# Substitutions in a minibinder against Rpo4

The target was DNA-directed RNA polymerase subunit Rpo4 from the TACK group.

Target sequence: MKILKLKEVTLPTVKELLEERQQRAPLEPYQSSALHHASRFAKLPPDKAESLVKELVESFKMSRATAIQIANTMPSSIPELRTILARETKVFLTEDLEKMLNIIASYST

Starting binder sequence: SIEENVVYPDGESEEEADQIVEDFLRDNPSGRISSVYWIVVIVEDDDGNERPRFLFRIRIEYIEGGRPRIVNHNFPILTDLDYDDVLRRLQ

Here is the predicted structure of the unmutated complex.
């Protein structure tokens, strides 16, 4: 298998793509399980989730995969956010974490 | 800094994927699943055609030889996705 391009995607995007696929034919069991998971845990519309991911990557230089975990879970506290950020090699100041939480909250309706 | 590896198992069913992860966790009892998320890839098949695929990524943190390690298991999910729509999302 030769990979030409790769992009991490949010749960809302997984949900959208699988719902569109389901309209053409029934999903296979693994696909159906993935749609069920994405439907239960997606917290934002796909466009909002992607916008949040882009803003976090641009503003804080975190990896896209980490920003996606934030958009999928929508953390509301510094301990939750630190758990997600633990995979980053970059150190974030408490001030940065507070700014992140304010941005995250602004994407919640 | 923690060493992070990526593996691409050939498991094409839930049972194969579950077995691969279960076997890894059995062999590495310090292991825990730290995140689960999706990636979309464009791959070149044996005929040279570009095909979009979902990969279901299971990230496991564990200890090996006294050192923290990370492995990402990327499981393929065959999907009949619209090629042009996937390309737009990758851009």
């Amino acid at each position: 298998m030769k990979i030409l391009k790769l992009k991490e995607v949010t749960l809302p995007t997984v949900k959208e793509l699988l719902e569109e696929r389901q309209q053409r034919a029934p999903l296979e069991p693994y696909q159906s399980s993935a749609l069920h998971h994405a439907s239960r845990f997606a917290k934002l519309p796909p466009d909002k989730a992607e916008s949040l991911v882009k803003e976090l990557v641009e503003s804080f230089k975190m990896s896209r995969a980490t920003a996606i975990q934030i958009a999928n879970t929508m953390p509301s506290s510094i301990p939750e956010l630190r758990t997600i950020l633990a995979r980053e090699t970059k150190v974030f100041l408490t001030e940065d974490l507070e700014k992140m939480l304010n941005i995250i909250a602004s994407y919640s309706t | 800094s923690i060493e992070e590896n990526v593996v691409y198992p050939d498991g094409e069913s839930e049972e194969e994927a579950d077995q691969i992860v279960e076997d890894f966790l059995r062999d590495n009892p310090s292991g825990r699943i730290s995140s689960v998320y999706w990636i979309v890839v464009i791959v070149e098949d044996d005929d040279g055609n570009e095909r979009p695929r979902f990969l279901f990524r299971i990230r496991i943190e564990y200890i090996e030889g006294g050192r923290p390690r990370i492995v990402n298991h990327n499981f393929p999910i065959l999907t009949d996705l619209d090629y042009d729509d996937v390309l737009r999302r990758l851009q």

All structures and binding outcomes here were predicted by computation, and none was measured experimentally.

Step 1. Put simply, p.Tyr37Arg was predicted to make the binder hold the target less tightly. Tyr37, in binder strand 2, had rested against target Glu8 and Ala65. The variant could not be placed reliably on the target, so its contacts offered no explanation. The starting design remained the running best.

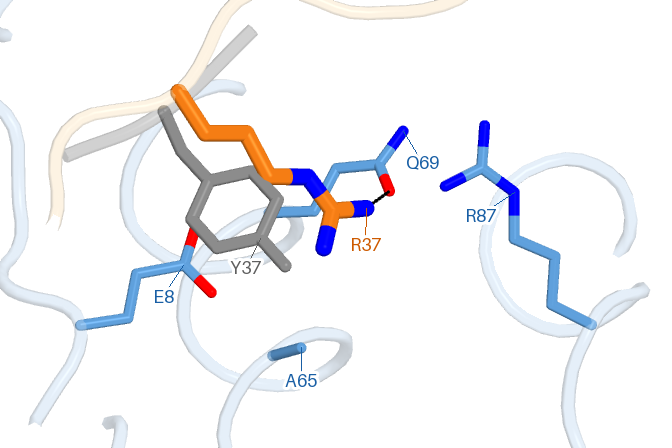
Close-up of p.Tyr37Arg, with the old side chain in gray, the new one in orange, and target Glu8, Ala65, Gln69 and Arg87 in blue. In every panel, a dashed line is a polar contact in that particular model; the text goes by what most predictions agree on, which may be fewer bonds.

Step 2. The pair p.Tyr37Arg/p.Ile39Phe was a predicted improvement on the running best. In binder strand 2, Arg37 formed a salt bridge with target Glu8, while Phe39 kept isoleucine's contacts with target Leu6 and Glu8 and added Lys7. Since arginine alone had fared worse, the broader aromatic side chain probably helped seat the strand. Both substitutions were carried forward.

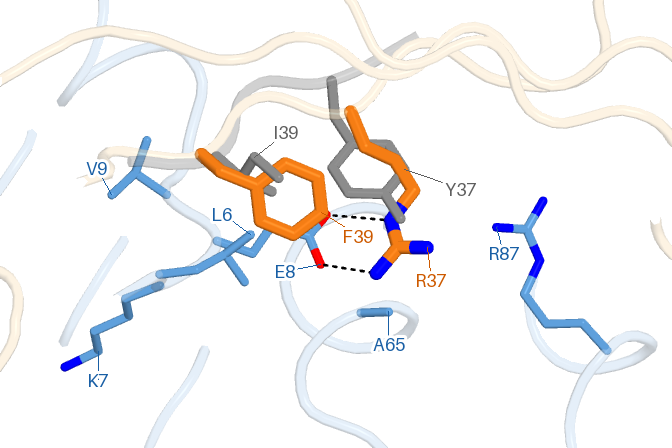
Substitutions p.Tyr37Arg/p.Ile39Phe with target Leu6, Lys7, Glu8 and Val9.

Step 3. The p.Arg89Leu variant's modelled engagement with the target remained steady. This position in binder helix 2 lost its salt bridge to target Glu16 and hydrogen bond to Thr13, but kept its backbone bond to Lys7. New nonpolar contact with target Leu17 may have compensated. The substitution was not kept.

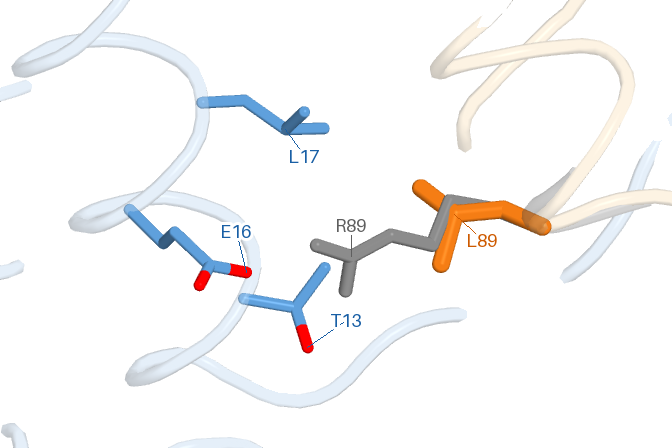
Substitution p.Arg89Leu with target Thr13, Glu16 and Leu17.

Step 4. With p.Glu12Leu introduced, predicted affinity rose sharply. Binder loop residue Glu12 had made no stable target contact, and leucine only grazed target Tyr30. Elsewhere, binder Val7 met target Met1, binder Ala17 met target Tyr30, and binder Ile77 gained a backbone hydrogen bond to target Gln31. The benefit may therefore have been indirect. This variant became the running best.

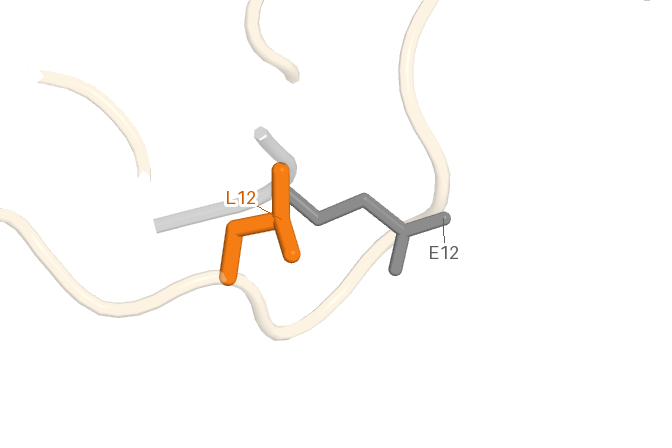
Substitution p.Glu12Leu, with no target residue near enough to be drawn.

Step 5. In computed binding, the p.Glu50Trp variant was severely impaired. Both side chains, in binder strand 3, lay against target Leu4, so the indole gained no new partner. Binder Val7 lost target Met1 and binder Leu78 lost target Arg21, suggesting that the bulk shifted the interface. Glu50 was retained.

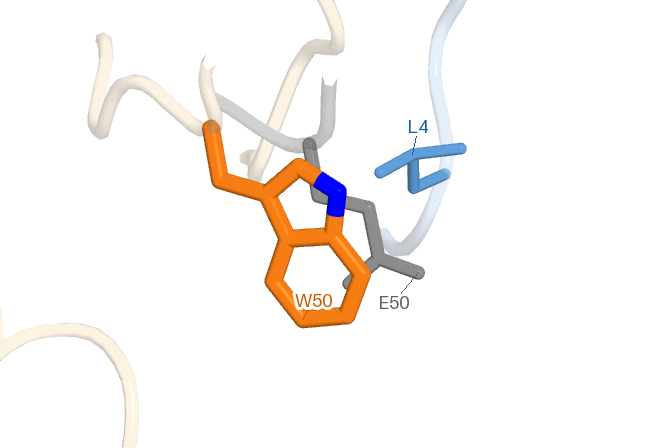
Substitution p.Glu50Trp beside target Leu4.

Step 6. Predicted binding after p.Asp80Glu was weaker. Binder loop residue Asp80 had formed salt bridges with target Arg21 and Arg24, whereas glutamate kept only the backbone hydrogen bond to Arg24. In this background, the longer side chain apparently placed its charge where it paired with neither arginine. Asp80 stayed.

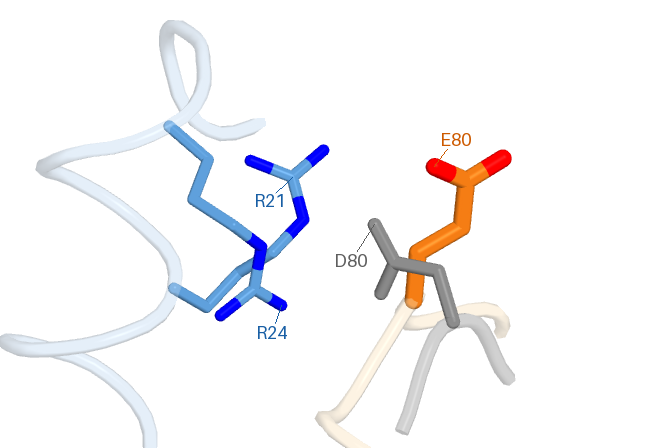
Substitution p.Asp80Glu with target Arg21 and Arg24.

Step 7. Together, p.Asp45Thr/p.Phe56Tyr were predicted to make the binder hold far less tightly. Binder position 45 stayed in marginal contact with target Met1, and binder Tyr56 added a hydrogen bond to target Tyr30, which phenylalanine had already touched. However, binder Ile77, Leu78 and Asp80 lost interactions with target Gln31, Arg21 and Arg24, respectively. Neither substitution could be blamed individually, and both were dropped.

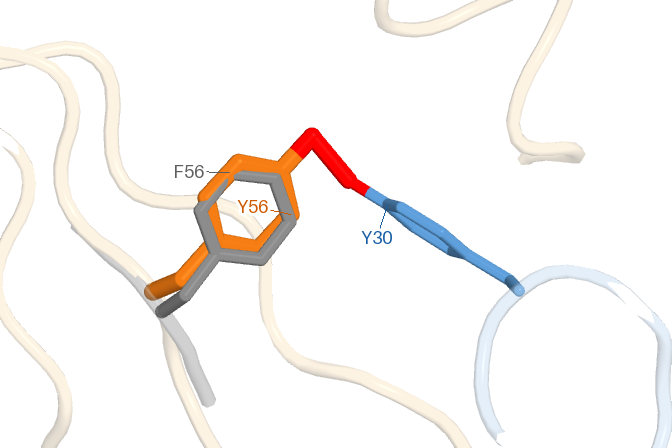
Substitution p.Phe56Tyr beside target Tyr30.

Step 8. The p.Ile42Trp substitution was a large predicted regression from the running best. The backbone hydrogen bonds from binder strand 2 to target Leu4 and Lys5 persisted, but side-chain contact moved from Leu4 to Lys5 and Leu6. Binder Val7 also lost target Met1 and Ile3. Tryptophan was probably too large for the space isoleucine had filled, and it was not kept.

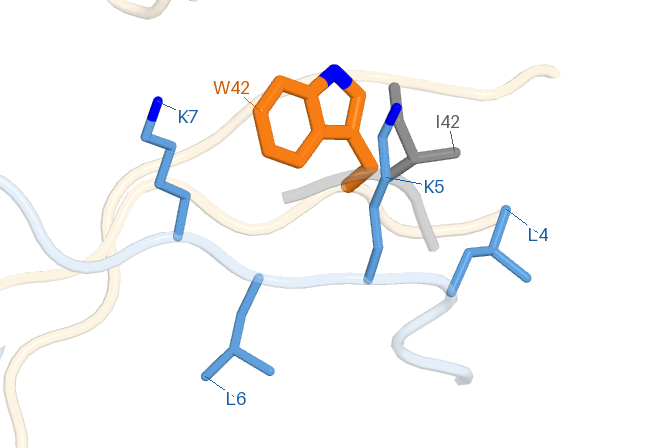
Substitution p.Ile42Trp with target Leu4, Lys5, Leu6 and Lys7.

Step 9. The p.Ser13His/p.Phe39Glu variant's modelled engagement faded markedly. Binder loop position 13 still only brushed target Tyr30. Binder Glu39 lost phenylalanine's contact with target Lys7 and brought a negative charge close to target Glu8. Repulsion was a plausible cause, although the two substitutions were not separated. Both were discarded.

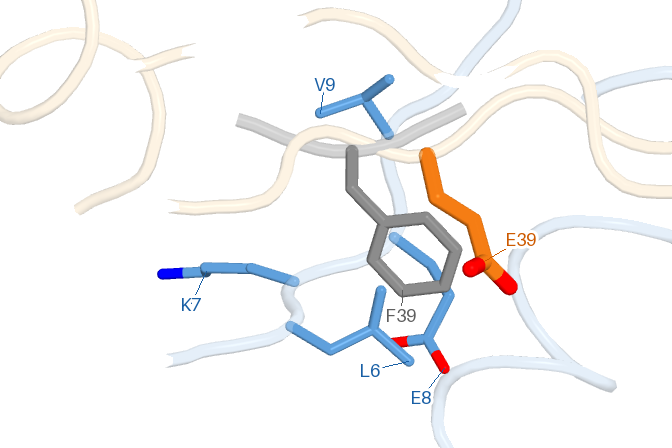
Substitution p.Phe39Glu with target Leu6, Lys7, Glu8 and Val9.

Step 10. With p.Glu14Phe introduced, predicted affinity fell steeply. Glu14, in binder helix 1, had leaned on target Tyr30 and hydrogen-bonded to target Ser33. Phenylalanine touched both but could not form that bond, and binder Asp80 lost its backbone bond to target Arg24. Nonpolar contact seemed a poor replacement for the polar link, and Glu14 was retained.

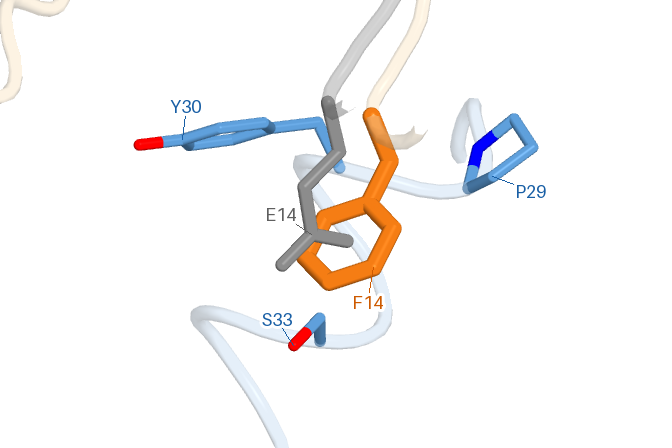
Substitution p.Glu14Phe with target Pro29, Tyr30 and Ser33.

Step 11. In computed binding, the p.Glu14Thr variant was greatly impaired. The shorter binder side chain hydrogen-bonded to the backbone of target Tyr30 instead of to Ser33. Together with step 10, this suggested that the position needed glutamate's reach to target Ser33, and that polarity alone was insufficient. The running best stood.

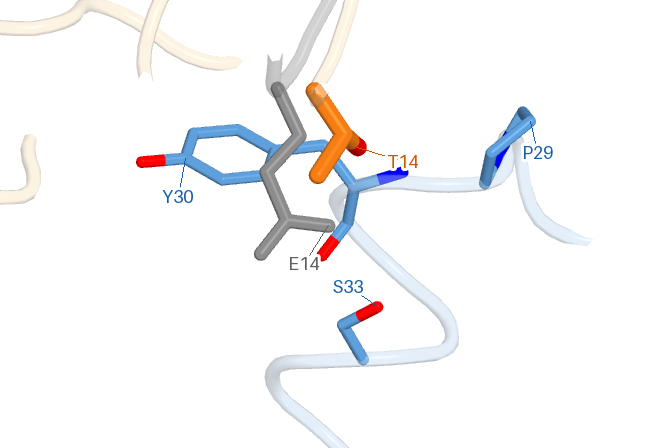
Substitution p.Glu14Thr with target Pro29, Tyr30 and Ser33.

Step 12. Predicted binding after p.Ser13Phe was much weaker. Either residue in this binder loop only skimmed target Tyr30, so local contacts did not explain the result. Binder Leu78 and Asp80 both lost packing against target Arg21, possibly reflecting a wider shift. Ser13 was kept.

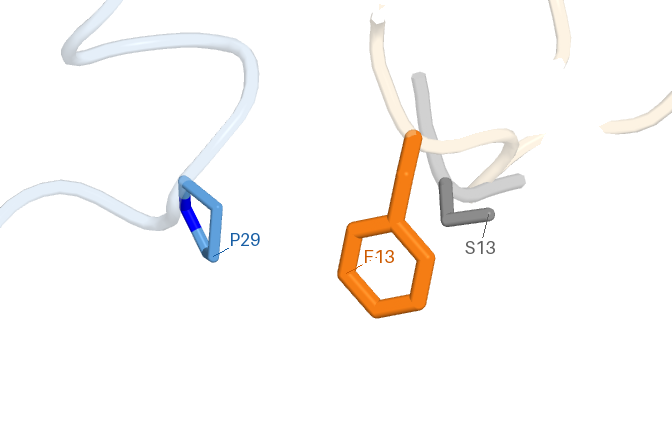
Substitution p.Ser13Phe beside target Pro29.

Step 13. The p.Phe54Leu substitution was predicted to make the binder hold more tightly. Phe54, in binder strand 3, had contacted target helix residues Val14, Leu17 and Leu18, whereas leucine reached only Val14. Meanwhile, binder Glu44 gained a salt bridge with target Lys2, and binder Leu55 met target Ile3. The smaller side chain may have let the strands settle together. This variant became the running best.

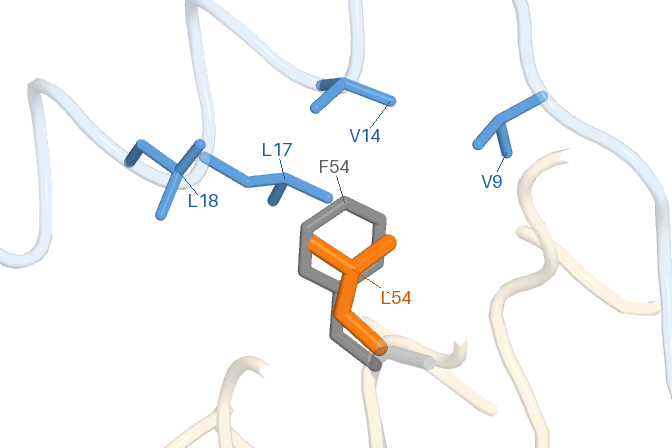
Substitution p.Phe54Leu with target Val9, Val14, Leu17 and Leu18.

Step 14. In the Leu54 background, p.Asp80Glu gave essentially no predicted change from the running best. Binder Glu80 lost aspartate's links to target Arg24, but lay against target Arg21 and kept that salt bridge. The surviving charge pair may explain the difference from step 6. The substitution was not adopted.

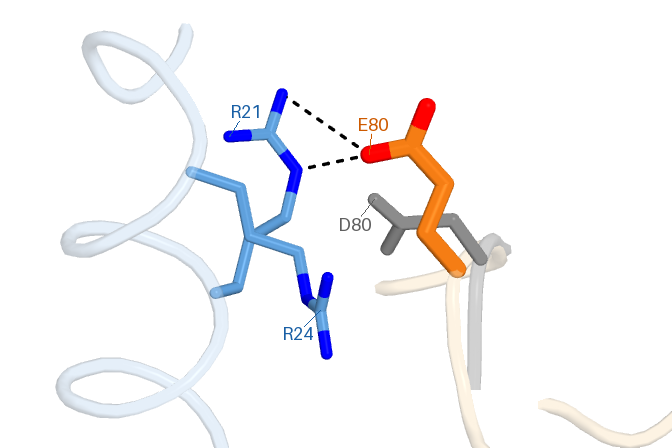
Substitution p.Asp80Glu beside target Arg21 and Arg24.

Step 15. The p.Leu90Asp variant's modelled engagement faded. Leu90, in binder helix 2, had covered target Lys5, Leu6 and Lys7, while aspartate offered only a salt bridge with Lys5. Lysine has a long nonpolar stem, and covering this stretch was probably worth more than pairing with its charge. Leu90 stayed.

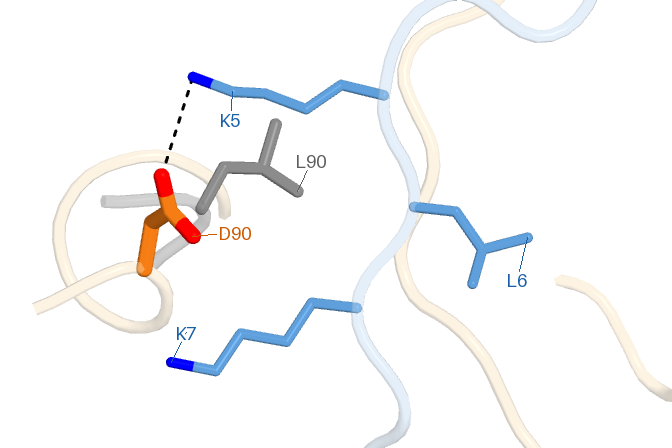
Substitution p.Leu90Asp with target Lys5, Leu6 and Lys7.

Step 16. With p.Leu55His introduced, predicted affinity held steady. Leucine in binder strand 3 had sat against target Ile3, which histidine scarcely reached. New contacts from binder Asp46 and Arg53 to target Met1 may have offset the loss. The running best was unchanged.

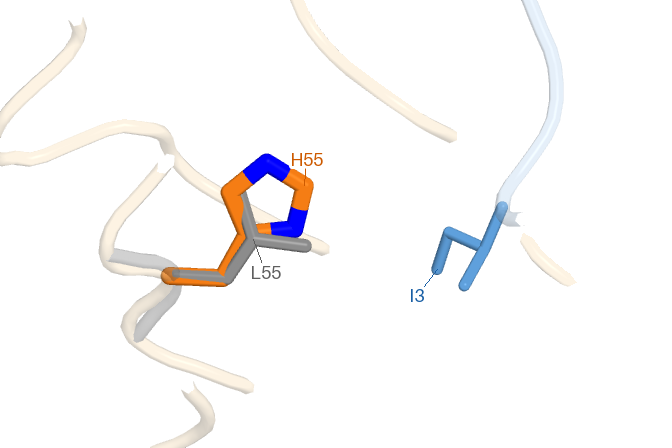
Substitution p.Leu55His beside target Ile3.

Step 17. In computed binding, the p.Leu54Tyr/p.Pro76Val variant was severely impaired. Binder Tyr54 extended beyond target Val14 to Leu17 and Leu18, and binder Val76 met target Met1 more fully than proline had. However, binder Val7 lost target Met1 and Ile3. Crowding by the aromatic ring would fit step 13, but either substitution could have contributed. Neither was kept.

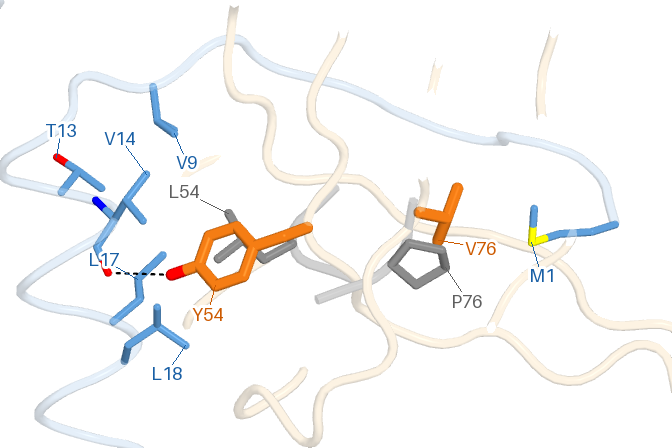
Substitutions p.Leu54Tyr/p.Pro76Val with target Met1, Val14, Leu17 and Leu18.

Step 18. Predicted binding after p.Pro76Ile was weaker. Isoleucine in binder strand 4 rested on target Met1, which proline had only grazed, but binder Glu44 lost its salt bridge with target Lys2. Proline's backbone restraint may have mattered more than the added contact. Pro76 was retained.

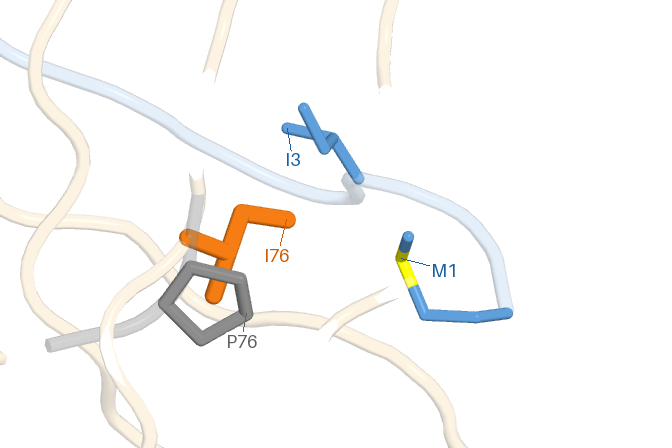
Substitution p.Pro76Ile with target Met1 and Ile3.

Step 19. Put simply, p.Asp45Asn was predicted to leave the binder holding about as before. Both residues, in binder strand 2, made only glancing contact with target Met1. The charge there appeared dispensable, even though the salt bridge between binder Glu44 and target Lys2 disappeared. The substitution was not carried forward.

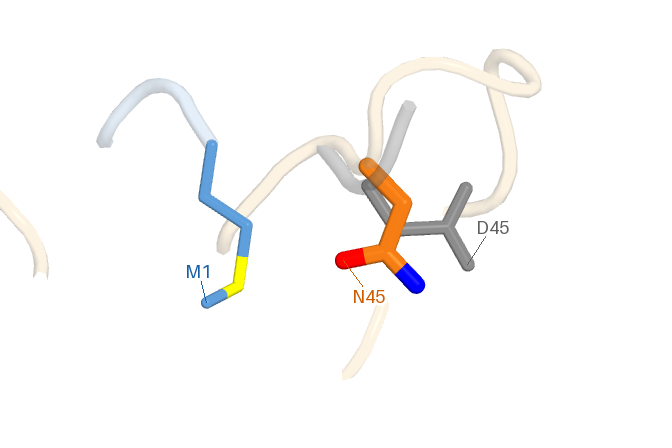
Substitution p.Asp45Asn beside target Met1.

The best design overall was that of step 13, carrying p.Glu12Leu/p.Tyr37Arg/p.Ile39Phe/p.Phe54Leu. Its predicted binding was far better than that of the starting design, and its interface was modelled with confidence.

Final binder sequence: SIEENVVYPDGLSEEEADQIVEDFLRDNPSGRISSVRWFVVIVEDDDGNERPRLLFRIRIEYIEGGRPRIVNHNFPILTDLDYDDVLRRLQ

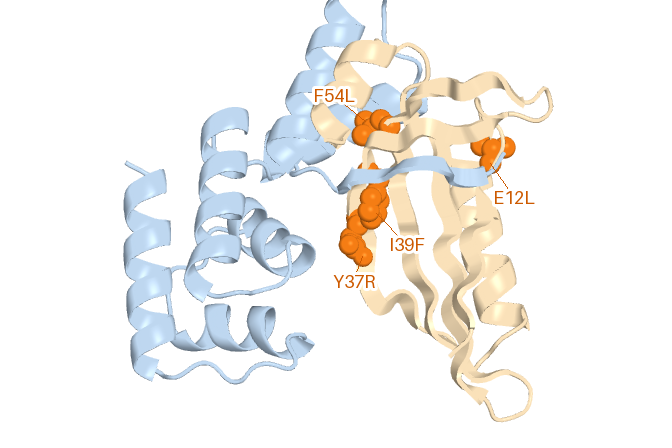
The whole final complex, with the target in pale blue, the binder in pale orange, and side chains that differ from the start as orange spheres.

The predictions favored a binder whose strand 2 paired with the target's N-terminal strand through the backbones of binder Trp38, Val40, Ile42 and Glu44. Along that strand, they favored binder Arg37 and Phe39 together near target Glu8, and the compact binder Ile42 against target Leu4. Leucine suited binder position 54 against target Val14, position 90 over target Lys5 to Lys7, and position 12 at the edge of the interface. The preferred polar anchors were binder Glu14, reaching target Ser33, and binder Asp80, paired with target Arg21 and Arg24. Binder positions 45, 55 and 89 tolerated the single substitutions tried.

The predictions disfavored tryptophan at binder positions 42 and 50, phenylalanine at 13, phenylalanine or threonine at 14, isoleucine at 76 and aspartate at 90. An aromatic ring at binder position 54 was also less favored, as was an acid at 39, although the latter was seen only in a paired substitution. Added local contact often came with losses elsewhere, so the predictions favored side chains sized to preserve the fit of the whole interface.